# Mutating a nanobody against ferrous iron transport protein A

The target was ferrous iron transport protein A, a small protein involved in iron uptake by microbes.

Target sequence: MREYITLAELPAGKRARIIGIHGGHRARLRLYSMGIREGIEIKKLSGLFHRGPSIIEVGNAQIAIGFGIARRILVEVLE

The site combined a helical face (R30, L31, M34 and I69), a stretch of strands (I55 and Q62 through A64) and a loop carrying L48 and F49. The binder was a nanobody of 125 residues, numbered here sequentially along the chain rather than by an antibody scheme.

Starting nanobody: QVQLVESGGGVVQTGDSLMLSCTVSGHTSGISSMGWFRQTPRKQREFVAAIKRSGDTPIYGNSVKGRFTVSRDNAKNMVYLRMNSLKPEDTAVYFCAVLVPLGPDSPDGIEKVYWGQGTQVTVSS

In silico complex, binder last:
Amino acid sequence: MREYITLAELPAGKRARIIGIHGGHRARLRLYSMGIREGIEIKKLSGLFHRGPSIIEVGNAQIAIGFGIARRILVEVLE
Amino acid sequence: QVQLVESGGGVVQTGDSLMLSCTVSGHTSGISSMGWFRQTPRKQREFVAAIKRSGDTPIYGNSVKGRFTVSRDNAKNMVYLRMNSLKPEDTAVYFCAVLVPLGPDSPDGIEKVYWGQGTQVTVSS
């Protein structure tokens, strides 16, 4: 049985692979337009507050993803 | 497209106060959140404070709560950090950050993050 967590739950500083994006259609299309999709690797940057946005690094860009969306993105933690 | 310039850093004594300012210029329309992070060598950036465009819900990191106050001036595109009761543990490079909407659909919570170059704060014993 594989264990995935949400982007919102991913600890700061960790790298992860996006497994699924389960949310509103507009949010999915916006992420896809930026190259953020299933299979890519991201890094969660440090130090956000409870239920705050998740700031991720993808390539050379840094993107803030609100809690409502981040709780619906499944990731596999990478070592 | 967006440039951030911090100012107000320096060397102070334990117990002193200091105010940091950050001026945001360039393509600034619709900036949703502004805030501050800090970093010491060999550590990842730590969240310090953030404030939304409305200005009514400031959020603070646990280590600074009660001592630091964040505020913003939407007309001037500035964000401030007033730091009271400074301790040696507050010594760090302080970075201003803003969240910028990616377009008309920005309310869906996907925004670009821009960082300043950082300003050094050193608190002596």

At the outset, the nanobody's CDR3 lay across the helical face and made backbone hydrogen bonds to the target's Q62, A64 and G66. Its framework residues F37 and F47, along with I59 in CDR2, covered the target's L48–F49 loop.

All structures and effects below came from a prediction model, and real binding may differ. Each mutant was compared with the parent, meaning the leading design at that point. Mutations always refer to the nanobody.

## S33→Y

Tyrosine at position 33 in CDR1 was predicted to leave the stability of the complex about the same. The serine had no consistent partner, whereas the new ring reached the target's F49. Meanwhile, the nanobody's W115 stopped resting against target Q62, which may have offset any gain. The parent was kept.

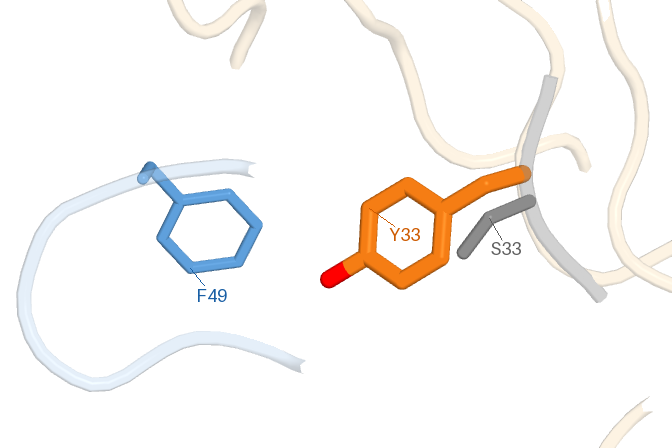
S33→Y beside target F49, with the old side chain in gray, the new one in orange and target residues in blue. In every panel, a dashed line is a polar contact in that particular model; the text counts only contacts that most of the models share.

## V113→L

This CDR3 mutation was predicted to destabilize the complex. Valine had nestled among the target's I55, Q62, I63 and A64. Leucine kept the backbone hydrogen bond to Q62, but its side chain met only I55. Although equally nonpolar, leucine is longer and branches farther from the backbone, so it probably fitted less well. Valine stayed.

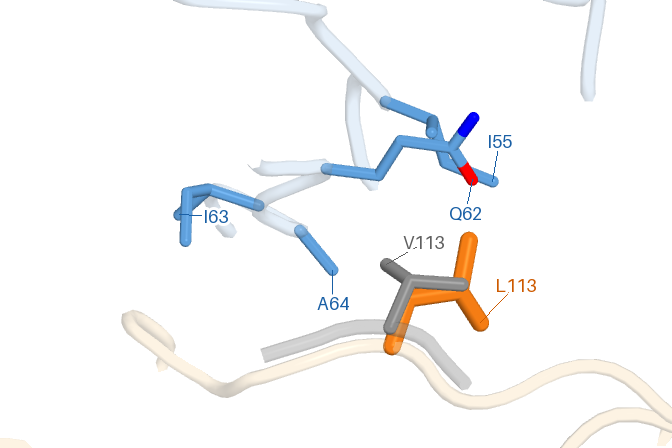
V113→L with target I55, Q62, I63 and A64.

## D105→E

Lengthening this CDR3 acid made no appreciable difference to predicted stability. Aspartate and glutamate both only brushed the target's R26 and R30, so the extra reach produced no firm pairing. New framework contacts, from F37 to target S46 and from Q44 to target A12, brought no net benefit, and the mutant was set aside.

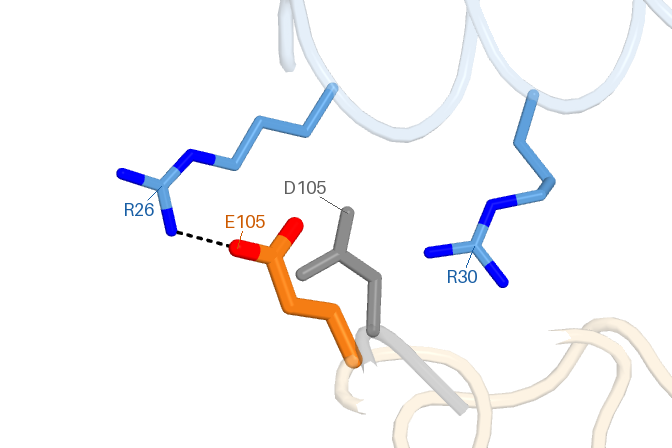
D105→E near target R26 and R30.

## E111→Y

The mutant with tyrosine at CDR3 position 111 was predicted to form a more stable complex. Glutamate had held the target's A64 only through a backbone hydrogen bond. Tyrosine preserved that bond and laid its side chain against A64, while the nanobody's D108 came into contact with target G68. A broad ring likely suited this nonpolar spot better than a charged group. This mutant became the parent.

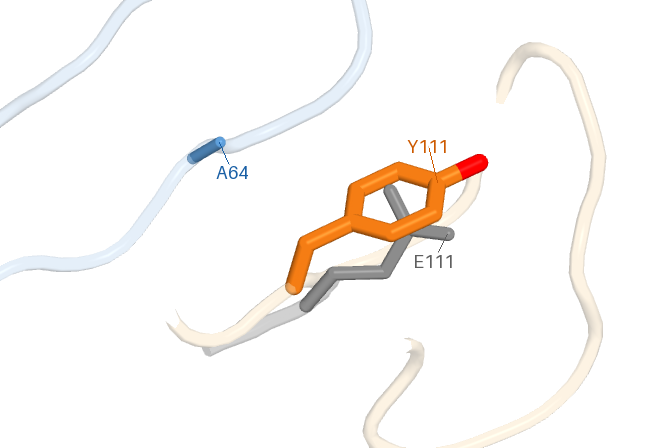
E111→Y at target A64.

## V113→T

Threonine at position 113 was predicted to be destabilizing. Valine had contacted the target's Q62, I63 and A64, with a backbone hydrogen bond to Q62, but threonine merely grazed this surface. The two side chains have nearly the same shape, so replacing a methyl group with a hydroxyl was the likely problem. The mutation was dropped.

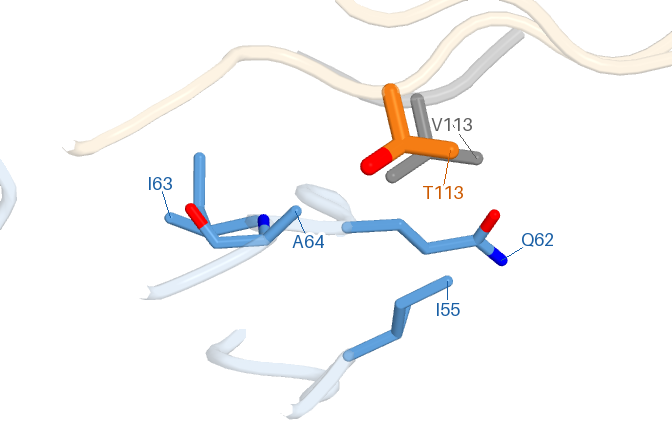
V113→T with target I55, Q62, I63 and A64.

## I59→R + G109→D

Together, these mutations were predicted to stabilize the complex. In CDR2, arginine maintained isoleucine's contact with the target's F49 and also reached its H50. In CDR3, aspartate kept glycine's backbone hydrogen bond to target G66 and added a salt bridge to R30.

The nanobody's S33, A50 and K52 also closed around F49, although its V113 lost the backbone bond to target Q62. Either mutation, or both, could have supplied the gain, and both were carried forward.

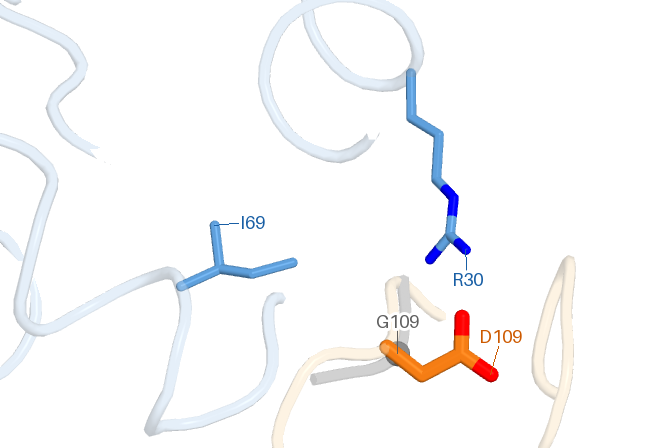
G109→D with target R30 and I69.

## Y111→T

A large destabilization was predicted when threonine replaced this tyrosine. In the parent, the ring covered the target's P53 and A64; threonine retained just the backbone bond to A64. The nanobody's S33, A50 and K52 also let go of target F49, and new contacts from its F47 and V113 did not compensate. As with the original glutamate, the backbone bond alone seemed a poor substitute for a ring. Tyrosine was retained.

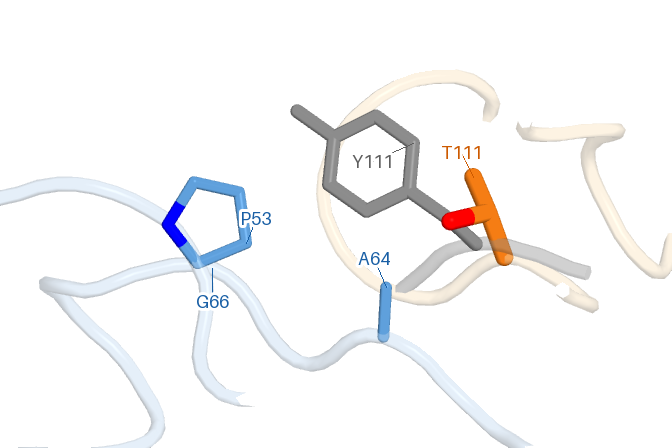
Y111→T with target P53, A64 and G66.

## I51→T

This CDR2 mutation was predicted to destabilize the complex. Both isoleucine and threonine had only marginal contact with the target's F49, and the nanobody's Q44 gained a contact with target G13, so the interface did not explain the loss. Position 51 usually faces into a nanobody's core, where isoleucine may have supported the loop. The parent remained unchanged.

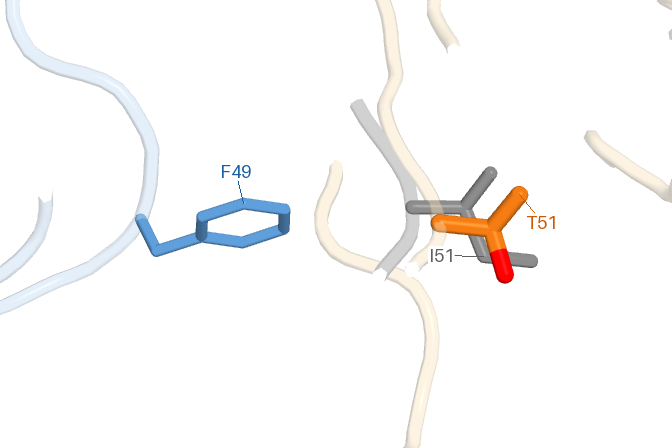
I51→T near target F49.

## A50→D + I110→D

With both aspartates in place, the complex was predicted to be far less stable, and the model could not place the nanobody reliably. In the parent, A50 in CDR2 sat against the target's L48 and F49, while I110 in CDR3 lay among its R30, L31, M34 and I69. Burying a charge in either largely nonpolar patch would be costly, but this mutant could not show which mattered more. Neither mutation was kept.

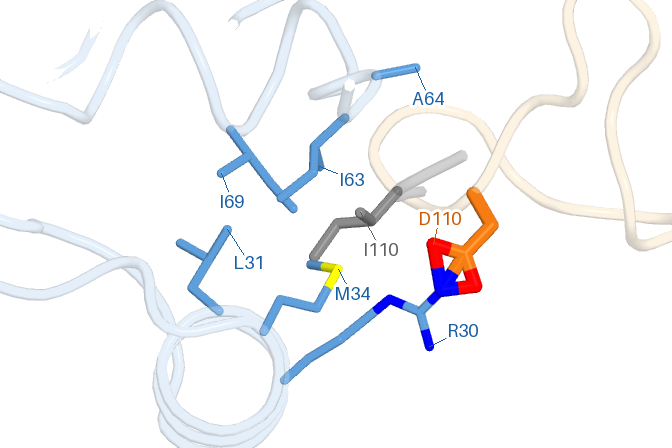
I110→D with target R30, L31, M34, I63, A64 and I69.

## I51→Y + V113→T

This pair was predicted to destabilize the complex severely. Tyrosine at 51, like isoleucine, stayed at the fringe of the target's F49. Threonine at 113 again loosened valine's hold on target Q62, I63 and A64. V113→T alone had cost less in an earlier parent, so the bulky tyrosine may have added strain, though it was never tested separately. The mutant was discarded.

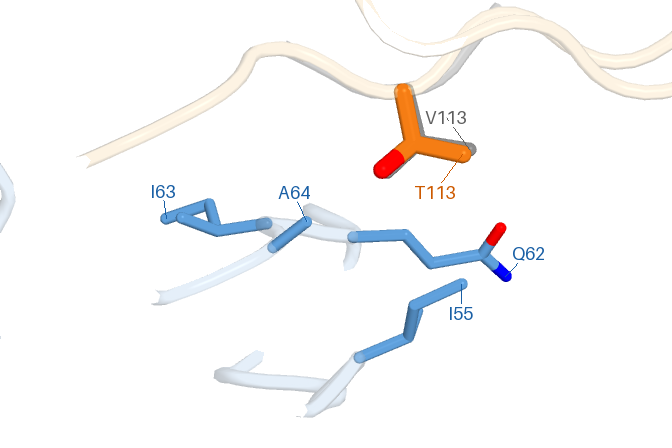
V113→T with target I55, Q62, I63 and A64.

## D109→W

Predicted stability was essentially unchanged by tryptophan at position 109. The salt bridge to the target's R30 gave way to contacts with A27, R30, L31 and I69, while the backbone bond to G66 survived. The nanobody also shifted: its S33, A50 and K52 left target F49, as its Q44, F47 and P107 gained contacts. These changes may have cancelled out, and the salt bridge appeared replaceable. Aspartate stayed in the parent.

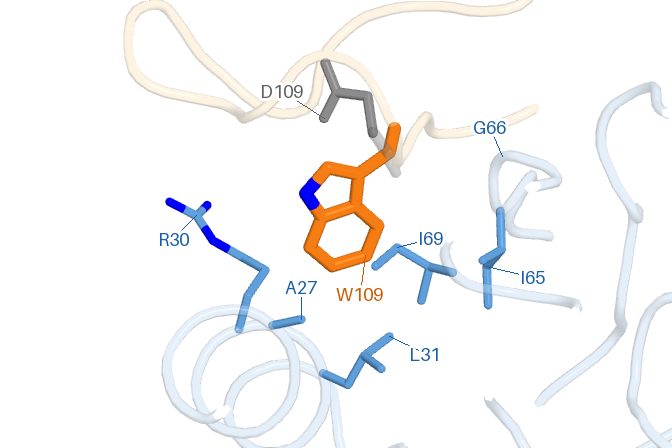
D109→W with target A27, R30, L31, I65, G66 and I69.

## G103→W

Tryptophan at CDR3 position 103 was predicted to stabilize the complex. Glycine had made no lasting contact, but the indole ring settled against the target's R30 and M34. Arginine's long stem and flat tip, like methionine's nonpolar chain, make good surfaces for an aromatic ring.

Nearby nanobody residues changed partners. S106 gained a hydrogen bond to R30, I110 lost contact with it, and D109 exchanged its salt bridge for contact with target I69. This mutant was adopted as the parent.

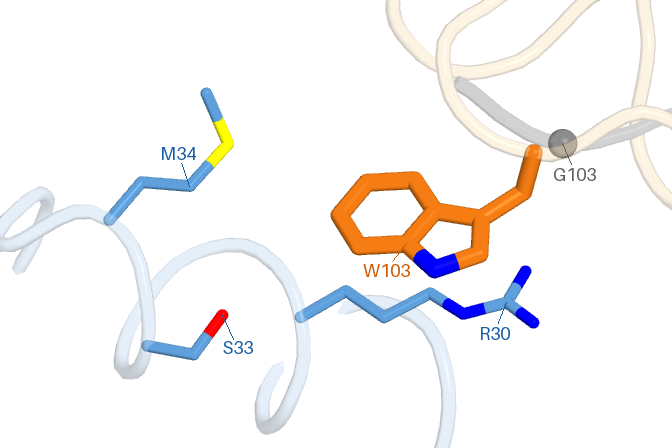
G103→W with target R30, S33 and M34.

## W103→G + D105→S

A less stable complex was predicted for this double mutant. Returning to glycine removed the ring from the target's R30 and M34. Serine gave up the salt bridges that D105 by then made with target R26 and R30. Since glycine was already the less favored residue at 103, the cost of the serine remained uncertain. The parent was retained.

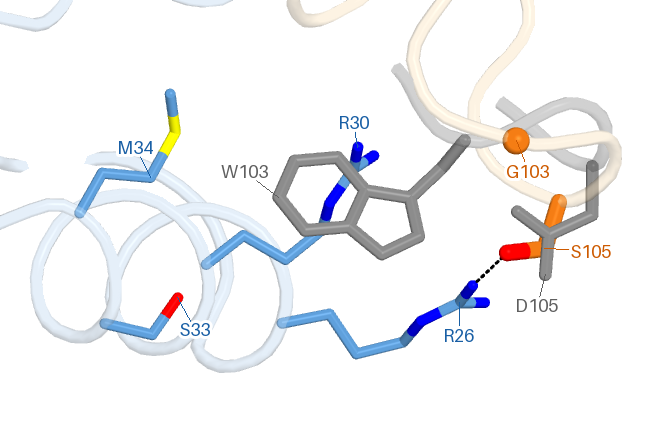
W103→G + D105→S with target R26, R30, S33 and M34.

## W103→K

Lysine at 103 was predicted to destabilize the complex. It only skimmed the target's R30 and lacked tryptophan's contact with M34. The nanobody's S106 lost its hydrogen bond to R30, although I110 regained contact there. A narrow, flexible chain probably could not cover the same surface, and its positive charge beside an arginine may have added to the cost. Tryptophan stayed.

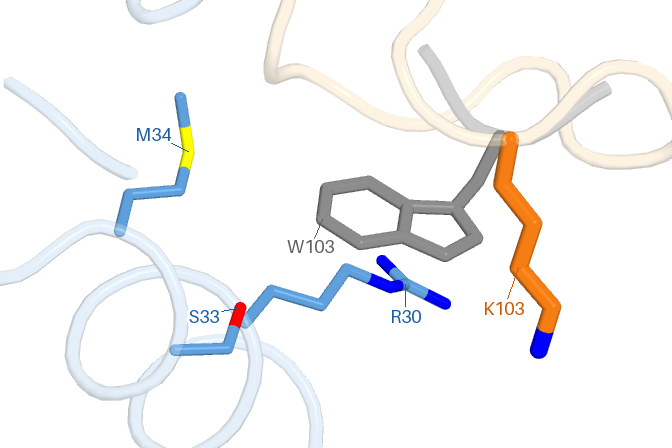
W103→K with target R30, S33 and M34.

## S33→Y

In this parent, tyrosine at position 33 was predicted to stabilize the complex. The serine touched only the target's F49, whereas the ring spanned L48, F49 and P53, a nonpolar cluster well suited to it.

In the starting design, the same mutation had reached F49 alone and had been neutral. The intervening mutations may have brought CDR1 into a better position, so a neutral result can be worth revisiting once the surroundings change. Y33 was carried forward.

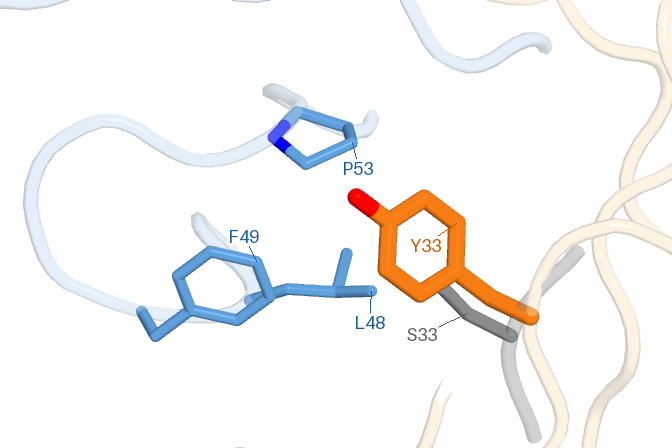
Nanobody S33→Y with target L48, F49 and P53.

## I110→L

Exchanging these isomers had little effect on predicted stability. Isoleucine contacted the target's L31 and M34, while leucine contacted L31 and I65. One nonpolar partner replaced another, suggesting that this position had more tolerance for shape than position 113. The parent kept isoleucine.

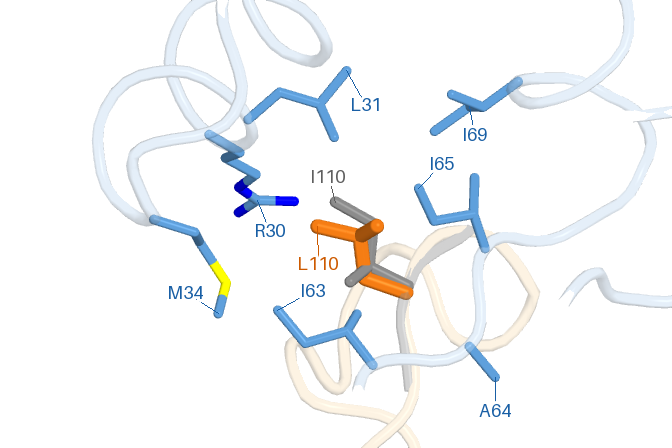
I110→L with target R30, L31, M34, I63, A64, I65 and I69.

## W103→E

Glutamate at 103 was predicted to lower the stability of the complex. It lay against the target's R30 without forming a salt bridge, and it missed M34. The nanobody's D105 also lost its salt bridge to R30, and added contacts from I110 and V113 did not make up the difference. With either charge less favorable than tryptophan, broad coverage seemed to matter most here. The mutation was not kept.

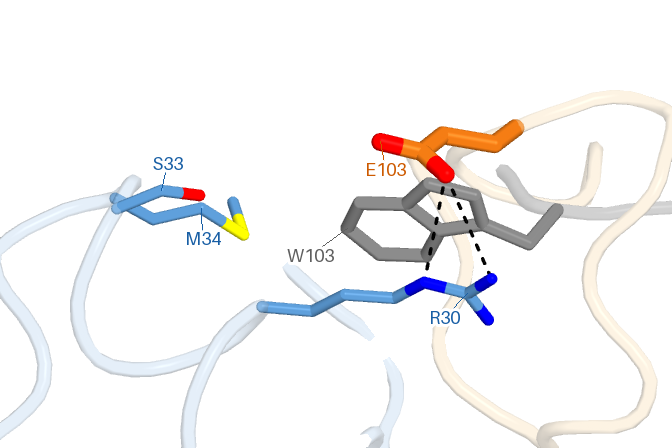
W103→E with target R30, S33 and M34.

## D105→Y + Y111→N

These mutations were jointly predicted to destabilize the complex. Tyrosine at 105 found no stable partner in place of the salt bridges to the target's R26 and R30. Asparagine at 111 kept the backbone bond to target A64 but lost the ring's contacts with P53 and A64.

The nanobody's L99 also withdrew from target L48 and P53, while its V113 regained target Q62. The loss at 111 resembled that with threonine, but its share could not be separated from that of position 105. The parent stood.

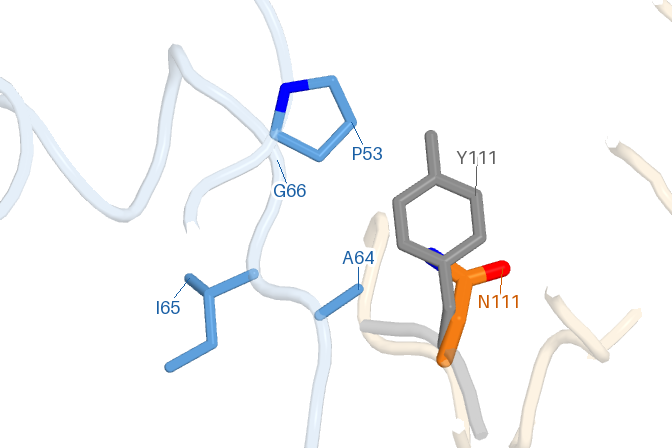
Y111→N with target P53, A64, I65 and G66.

## The final design

The best design overall carried S33→Y + I59→R + G103→W + G109→D + E111→Y. Its complex was predicted to be far more stable than the starting one, and its interface was modelled with confidence.

Final nanobody: QVQLVESGGGVVQTGDSLMLSCTVSGHTSGISYMGWFRQTPRKQREFVAAIKRSGDTPRYGNSVKGRFTVSRDNAKNMVYLRMNSLKPEDTAVYFCAVLVPLWPDSPDDIYKVYWGQGTQVTVSS

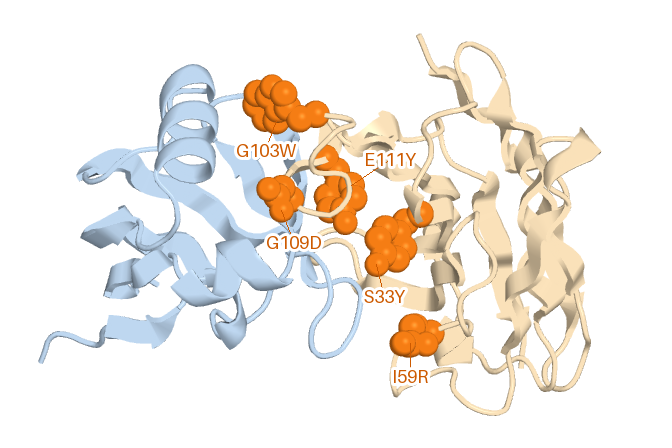
The final complex, with the target in pale blue, the nanobody in pale orange and the side chains that differ from the start as orange spheres.

## What this target wants from a binder

The predictions favored aromatic side chains at three nanobody positions: tyrosine at 111 over the target's P53 and A64, tryptophan at 103 over its R30 and M34, and tyrosine at 33 against its L48, F49 and P53. The benefit at 33 appeared only once other mutations were present.

Valine was preferred at 113, against the target's strands, while isoleucine and leucine served about equally at 110, beside target L31. The nanobody's F37, F47, L99, L102 and W115 supplied further nonpolar contact but were never varied. Backbone hydrogen bonds from positions 109 and 111 to target G66 and A64 persisted in the final model.

The case for charge was less clear. The nanobody's D105 paired with target R26 and R30, but it was only ever removed alongside another mutation. R59 and D109 were favored as a pair, and tryptophan did about as well at 109.

The predictions argued against leucine or threonine at 113, small or charged replacements for the rings at 103 and 111, threonine in place of I51, and aspartates introduced together at the nonpolar positions 50 and 110.